The target was a Cof-like phosphohydrolase of the HAD superfamily, or possibly one domain of it. Its binding site was mostly helical, with a short loop, a hydrophobic stretch and a cluster of acidic side chains.

Target sequence: MSDLPCPPTNAERLHEFHRAIGAATPERPTPPPPELLRLRQTLLDEESAEVRAEIDHLLARQAAGEALSAGDLAPLAHELADLLYVTYGALDQLGIDADAVFAEVHRANLSKASGPRRADGKQLKPEGWRPADVRGVIERLQHAPADD

The starting design was a 94-residue minibinder: SYRSPAEYPFLRVKKFFRTSLLLFFFSVNQYVSGVSEEEKRDLAAIIAAVEASRNMEELRAVLRRLQRFHRKYARSPVAGTVENIIKLVEAEMQ

Computed backbone of the complex, before any changes:
């Protein structure tokens, strides 16, 4: 029985895209020049505004009494996917493995809900819980052996 | 009634064309040696023309301009990348 190949991650998809269009992508976390930060800011701002516009449109249709179908979500889903695309693209151009950073954030978010509940109902963090350590992820990525 | 930008081929193609060229141009300016100032100026002008385009016919004219750019700078260290961008934009158009 053969294993099926794993599908590429979104971080890998963005790396492929950047290579195809000749955009430089450092192999390791690399401080960017200001011009790159301004470019990535512009791309992020543009997609954020387009997501907002699609949400506003759906809200206006609902306020007018329209019952939305599943298909009516397509433009919002498209712009949300574009926002993911530029977000992964920003990390790729910083030389940061987006999957590694996302996994650490996810670990911290999910695990904080596993602690005890206080008498007033407040969910407490588990003993030994720590916030996301993205600096540590970046230091690990900085010193990782090269993969080939 | 409202139709999203993503449902308008012009807006979708314009965003793709501009974004691809902007990311490419940044890398050319920052990291690539052997690209003349004339080539960089011509590429910047093409990017400006994408930004100024108001309909699909104008975008097609800019694509033809990029194709002429590719031929003019056929020996550039980035000529292969320009060819890839042309193919990607052509596919996005149809």

All structures and binding effects here were computed and would need experiments to confirm them. Each variant changed the binder and was compared with the reference, the best design up to that point.

## Variant 1: Tyr8Arg and Thr19Ile

In the binder's first helix, Tyr8 had no steady target contact, while Thr19 rested against target Leu43. With both replacements, predicted binding was enhanced, and this variant became the reference.

Arg8 formed a salt bridge with target Glu54 and lay against Pro75, while Ile19 kept the Leu43 contact. Binder Arg12 reached target His78, although binder residues 2, 4 and 6 lost contacts. Pairing opposite charges and giving leucine a greasier neighbor could both have helped.

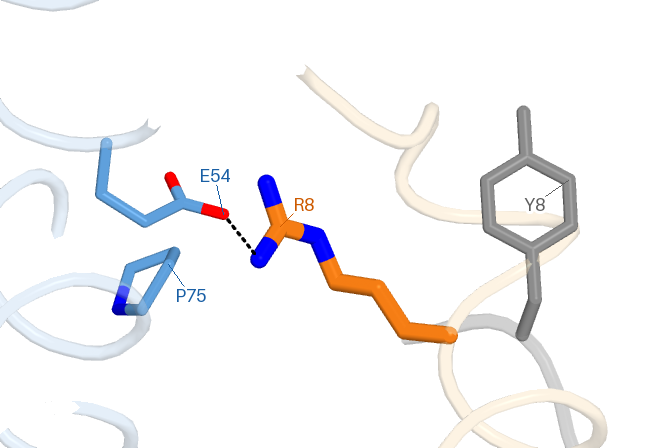
Tyr8Arg beside target Glu54 and Pro75, with the old side chain gray, the new one orange and target residues blue. The close-ups each come from a single predicted structure, whose polar contacts are dashed; the text counts only contacts that most of the models share.

## Variant 2: Phe24Trp and Tyr31Lys

Further along that helix, Phe24 and Tyr31 touched the target's loop at Gly22 and Ala24, respectively. Swapped into the reference, the pair severely impaired modelled binding.

Trp24 still met Gly22, but Lys31 found no steady partner, and binder Gln30 lost target Pro33. Losing tyrosine's flat surface may have loosened this end, though tryptophan's bulk could also have mattered.

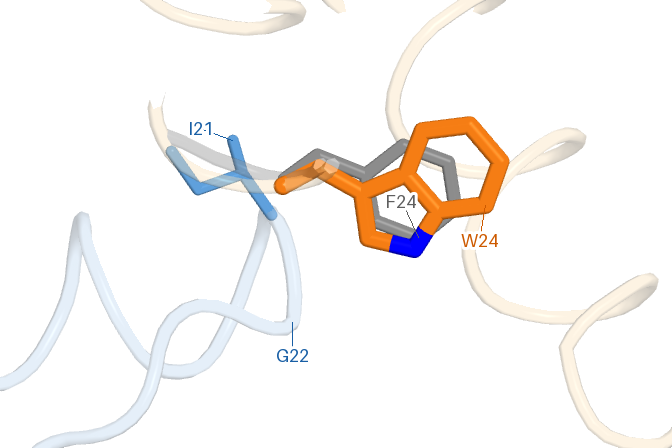
Phe24Trp beside target Ile21 and Gly22.

## Variant 3: Pro77Glu

Pro77 sat in a binder loop without a steady target contact. Pro77Glu left the binder about level with the reference in predicted binding and was not kept. Glu77 also had no partner, which probably explained the tolerance.

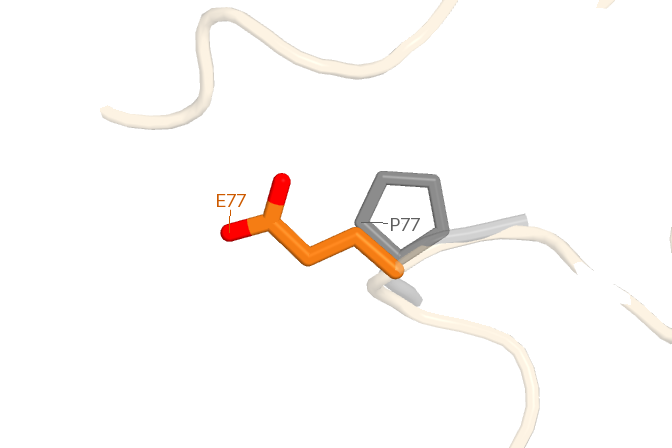
Pro77Glu, with no target residue near enough to draw.

## Variant 4: Glu92Gln

Glu92, in the binder's fourth helix, had no lasting contact with the target. The model suggested that Glu92Gln enhanced recognition, and the variant became the reference.

Gln92 made no steady contact either, so the contacts did not explain the gain. Removing a negative charge might suit an acidic target, but that was speculative.

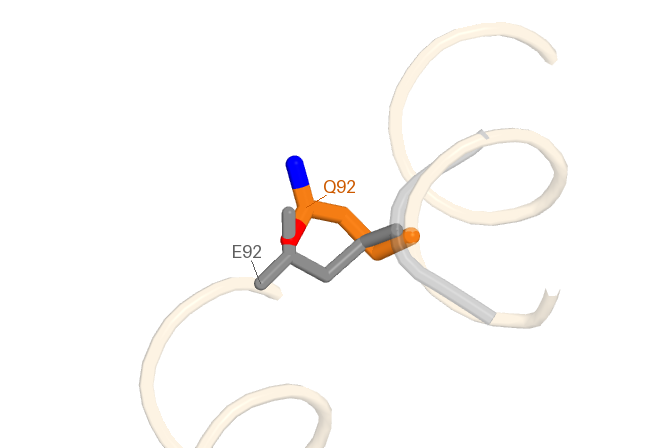
Glu92Gln, with no target residue close enough to show.

## Variant 5: Leu22Phe and Leu23Met

Both first-helix leucines touched target Leu39, and Leu23 also touched Ile21. With these replacements, computed binding was greatly diminished.

Phe22 had no steady partner. Met23 kept Ile21 and reached target His18, Ala23 and Gln93, while binder Ser27 gained a hydrogen bond to the target's Gly22 backbone. Neither new residue held Leu39, suggesting that the additional contacts could not replace the leucines' fit.

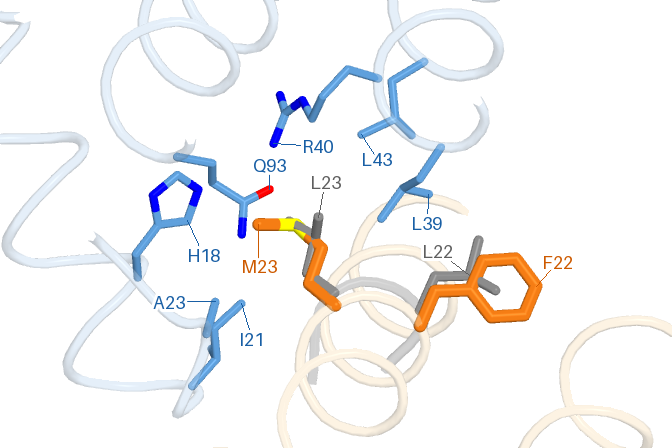
Leu23Met and Leu22Phe with target His18, Ile21, Ala23, Leu39, Arg40, Leu43 and Gln93.

## Variant 6: Ile19Ala and Ser20Tyr

Ile19 lay against target Leu43, and Ser20 against target Ile21. Introducing the two replacements impaired predicted binding.

Ala19 only grazed Leu43. Tyr20 met target Phe17, which binder Phe16 no longer touched. Binder Leu23 gained target Leu43, and Arg12 gained salt bridges to target Glu79 and Asp82. Lost hydrophobic bulk at 19 or crowding at 20 may have outweighed those additions.

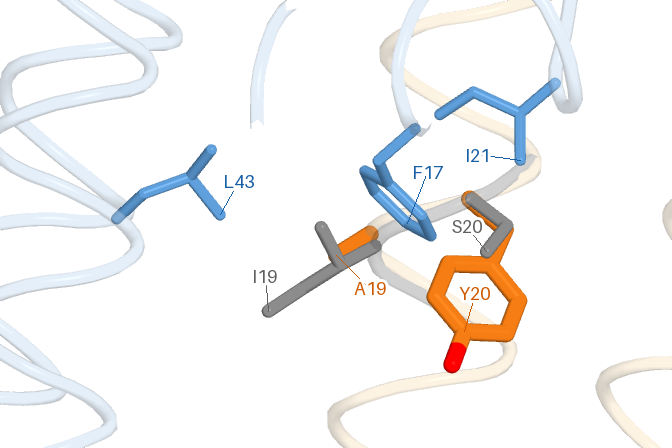
Ser20Tyr and Ile19Ala near target Phe17, Ile21 and Leu43.

## Variant 7: Arg3Gln and Lys15Glu

Arg3, in the binder's opening loop, formed a salt bridge with target Glu50. Lys15, in the first helix, paired with target Glu47, Glu50, Glu79 and Asp82. In predicted binding, the variant was inferior to the reference.

Gln3 merely brushed Glu50 and Glu54, while Glu15 placed a negative charge near Glu47 and Asp82. Lost attraction and new repulsion were the likely causes, despite a new bridge from binder Arg12 to target Glu79.

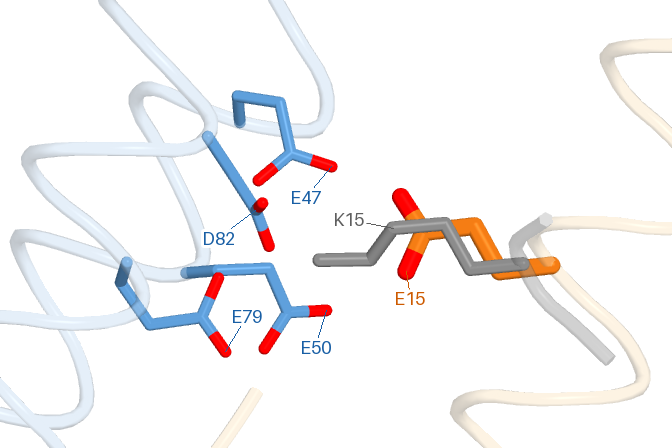
Lys15Glu among target Glu47, Glu50, Glu79 and Asp82.

## Variant 8: Ser20Asp and Ile85Ala

Ser20 and the fourth helix's Ile85 both touched target Ile21. The model suggested that these replacements strongly hindered recognition.

Asp20 stayed against Ile21, Ala85 lost contact, and binder Leu23 lost target Leu39. A charge beside a hydrophobic residue and reduced packing around it were both plausible penalties.

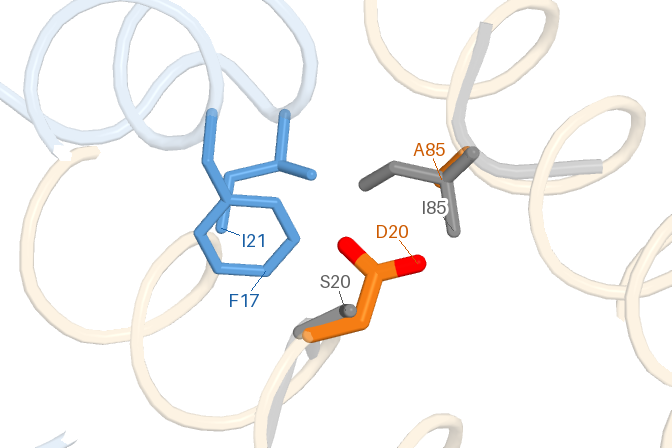
Ser20Asp and Ile85Ala near target Phe17 and Ile21.

## Variant 9: Ser20Ala and Leu23Asn

Ser20 and Leu23 shared target Ile21, with Leu23 also reaching Leu39. In the presence of both replacements, predicted binding fell sharply.

Both new residues still touched Ile21. Asn23 hydrogen-bonded to target Arg40 and Gln93 but lost Leu39. Polar bonds were probably a poor exchange for hydrophobic packing, although Ser20Ala could have contributed.

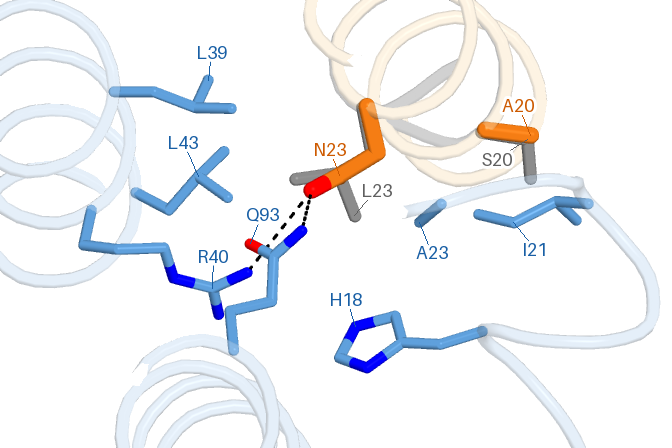
Leu23Asn and Ser20Ala with target His18, Ile21, Ala23, Leu39, Arg40, Leu43 and Gln93.

## Variant 10: Leu88Trp

Leu88, in the fourth helix, just skimmed target Ala20 and Ile21. Swapped into the reference, Leu88Trp badly impaired modelled binding.

Trp88 pressed against target Phe17 and Ala20, and binder Asn84 gained a hydrogen bond to that alanine's backbone. These gains did not explain the decline, though the large ring may have strained nearby packing.

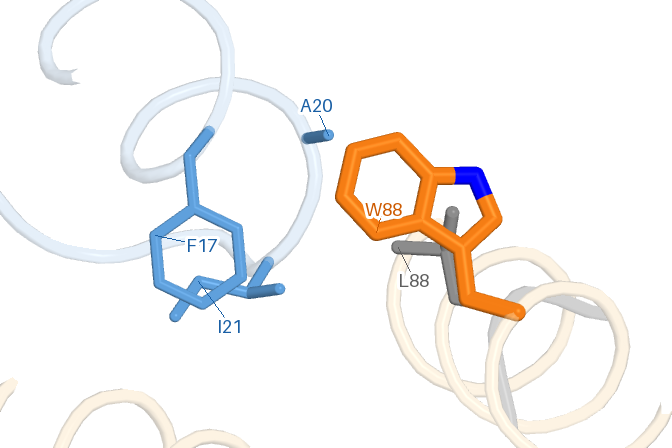
Leu88Trp beside target Phe17, Ala20 and Ile21.

## Variant 11: Ser20Val

Ser20 rested on target Ile21. Ser20Val put the binder roughly on par with the reference in computed binding and was not carried forward.

Val20 kept Ile21 and added target Phe17. The position apparently accepted a small hydrophobic side chain without benefiting from it.

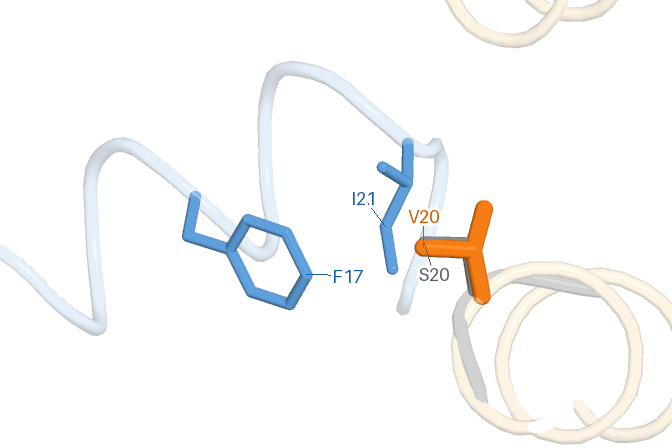
Ser20Val next to target Phe17 and Ile21.

## Variant 12: Phe16Glu

The first helix's Phe16 lay against target Phe17. The model indicated that Phe16Glu hindered recognition.

Glu16 had no steady partner. Binder Arg12 gained a salt bridge to target Glu79, and Asn84 a hydrogen bond to the target's Ala20 backbone, but these apparently could not offset the lost aromatic contact.

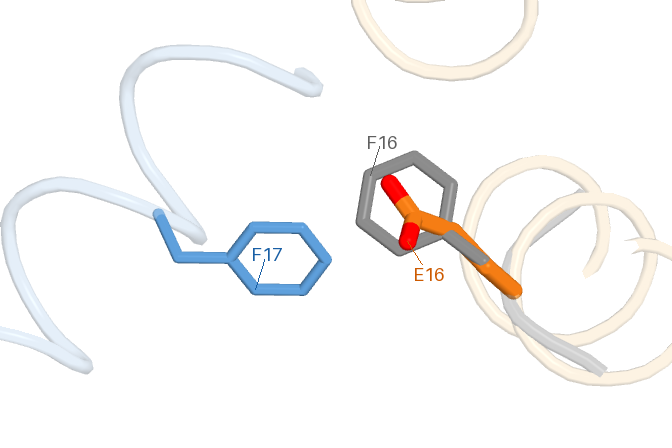
Phe16Glu near target Phe17.

## Variant 13: Tyr2Phe and Phe26Leu

Tyr2, in the opening loop, touched and hydrogen-bonded to target His57. Phe26, in the first helix, met target Pro33, Glu35 and Leu36. With both replacements, predicted binding improved, making this the new reference.

Phe2 lay across target Ala53, Glu54 and His57, while Leu26 exchanged Pro33 for Leu39. Binder Arg3 gained a salt bridge to target Glu54, and Ser27 moved its hydrogen bond from the backbone of target Ala24 to that of Gly22. Better nonpolar fit at either position could have been responsible.

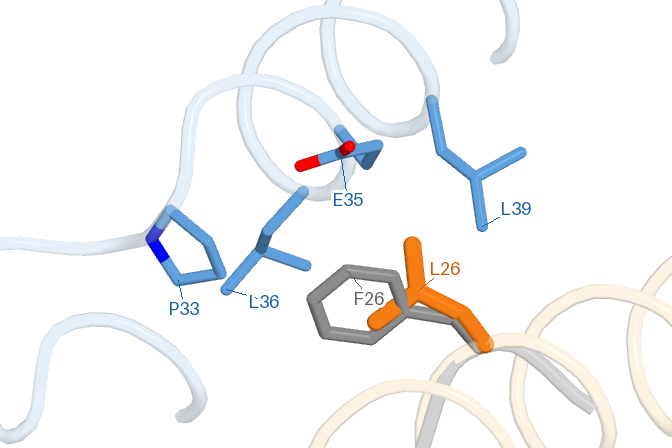
Phe26Leu with target Pro33, Glu35, Leu36 and Leu39.

## Variant 14: Arg8Lys and Ser20Pro

Arg8 engaged target Glu54 and Pro75, while Ser20 touched target Ile21. Introduced together, these replacements drastically impaired computed binding.

Lys8 kept the salt bridge but lost Pro75, and Pro20 still touched Ile21. Binder Phe2 lost target Ala53 and Glu54, and Arg3 also lost Glu54. Proline may have distorted the first helix, since it cannot donate a backbone hydrogen bond, though lysine's shorter reach could also have mattered.

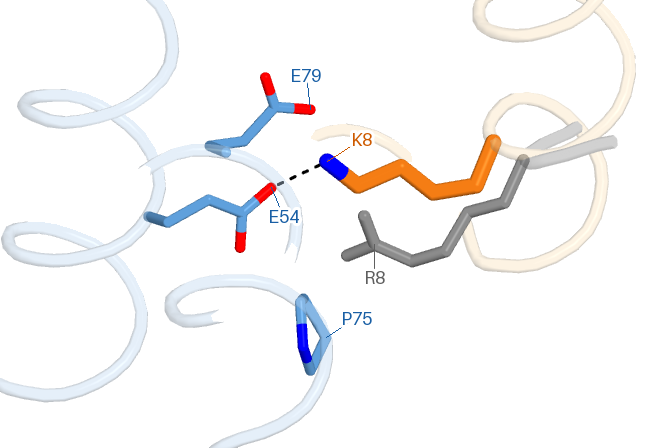
Arg8Lys near target Glu54, Pro75 and Glu79.

## Variant 15: Leu23Tyr and Ile85Phe

Leu23 and Ile85 both contacted target Ile21, and Leu23 also met Leu39. In predicted binding, this variant was far inferior to the reference.

The model could not place the binder reliably, so the new contacts were unknown. Two aromatic rings may have overcrowded the space around Ile21.

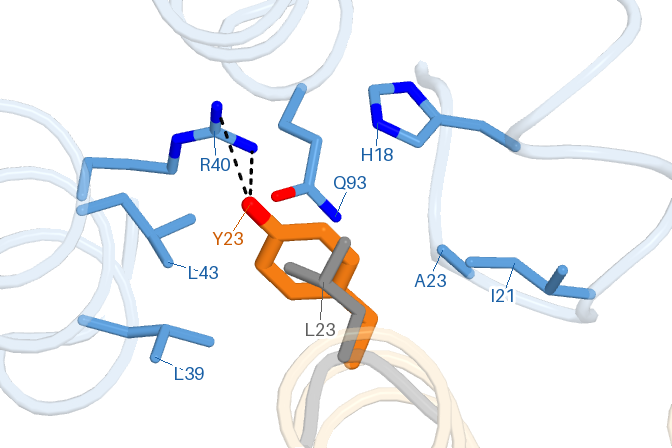
Leu23Tyr with target His18, Ile21, Ala23, Leu39, Arg40, Leu43 and Gln93.

## The final design

The best design was variant 13, carrying Tyr2Phe, Tyr8Arg, Thr19Ile, Phe26Leu and Glu92Gln. Its predicted binding was far better than the starting design's, and its interface was modelled with confidence.

Final sequence: SFRSPAERPFLRVKKFFRISLLLFFLSVNQYVSGVSEEEKRDLAAIIAAVEASRNMEELRAVLRRLQRFHRKYARSPVAGTVENIIKLVEAQMQ

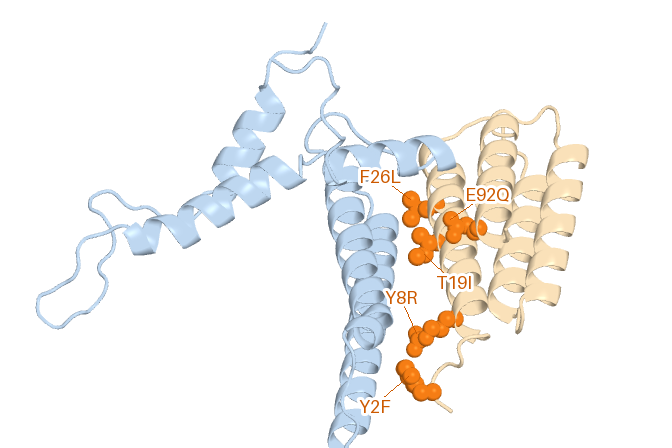
The final complex, with the target pale blue, the binder pale orange and side chains that differ from the start as orange spheres.

## What this target wants

The predictions favored a first helix offering both positive charge and close hydrophobic fit. Binder Arg8, Lys15 and Arg18, joined by the loop's Arg3, paired with the target's acidic cluster of Glu46, Glu47, Glu50, Glu54, Glu79 and Asp82.

Aliphatic side chains suited the hydrophobic stretch: binder Ile19 against target Leu43, leucines 22, 23 and 26 against Leu39, and Leu23 and Ile85 against Ile21. Aromatics served at binder positions 2, 16 and 31, facing target His57, Phe17 and Ala24, respectively. Position 20 accepted serine or valine.

The predictions argued against glutamate at binder position 16 and tryptophan at 88. Paired replacements also cautioned, less conclusively, against acid at 15, proline at 20, shrinking Ile19 or Ile85, and replacing Leu23. Extra contacts often accompanied weaker predicted binding, so the safer course was to preserve the fit around target Ile21 and Leu39.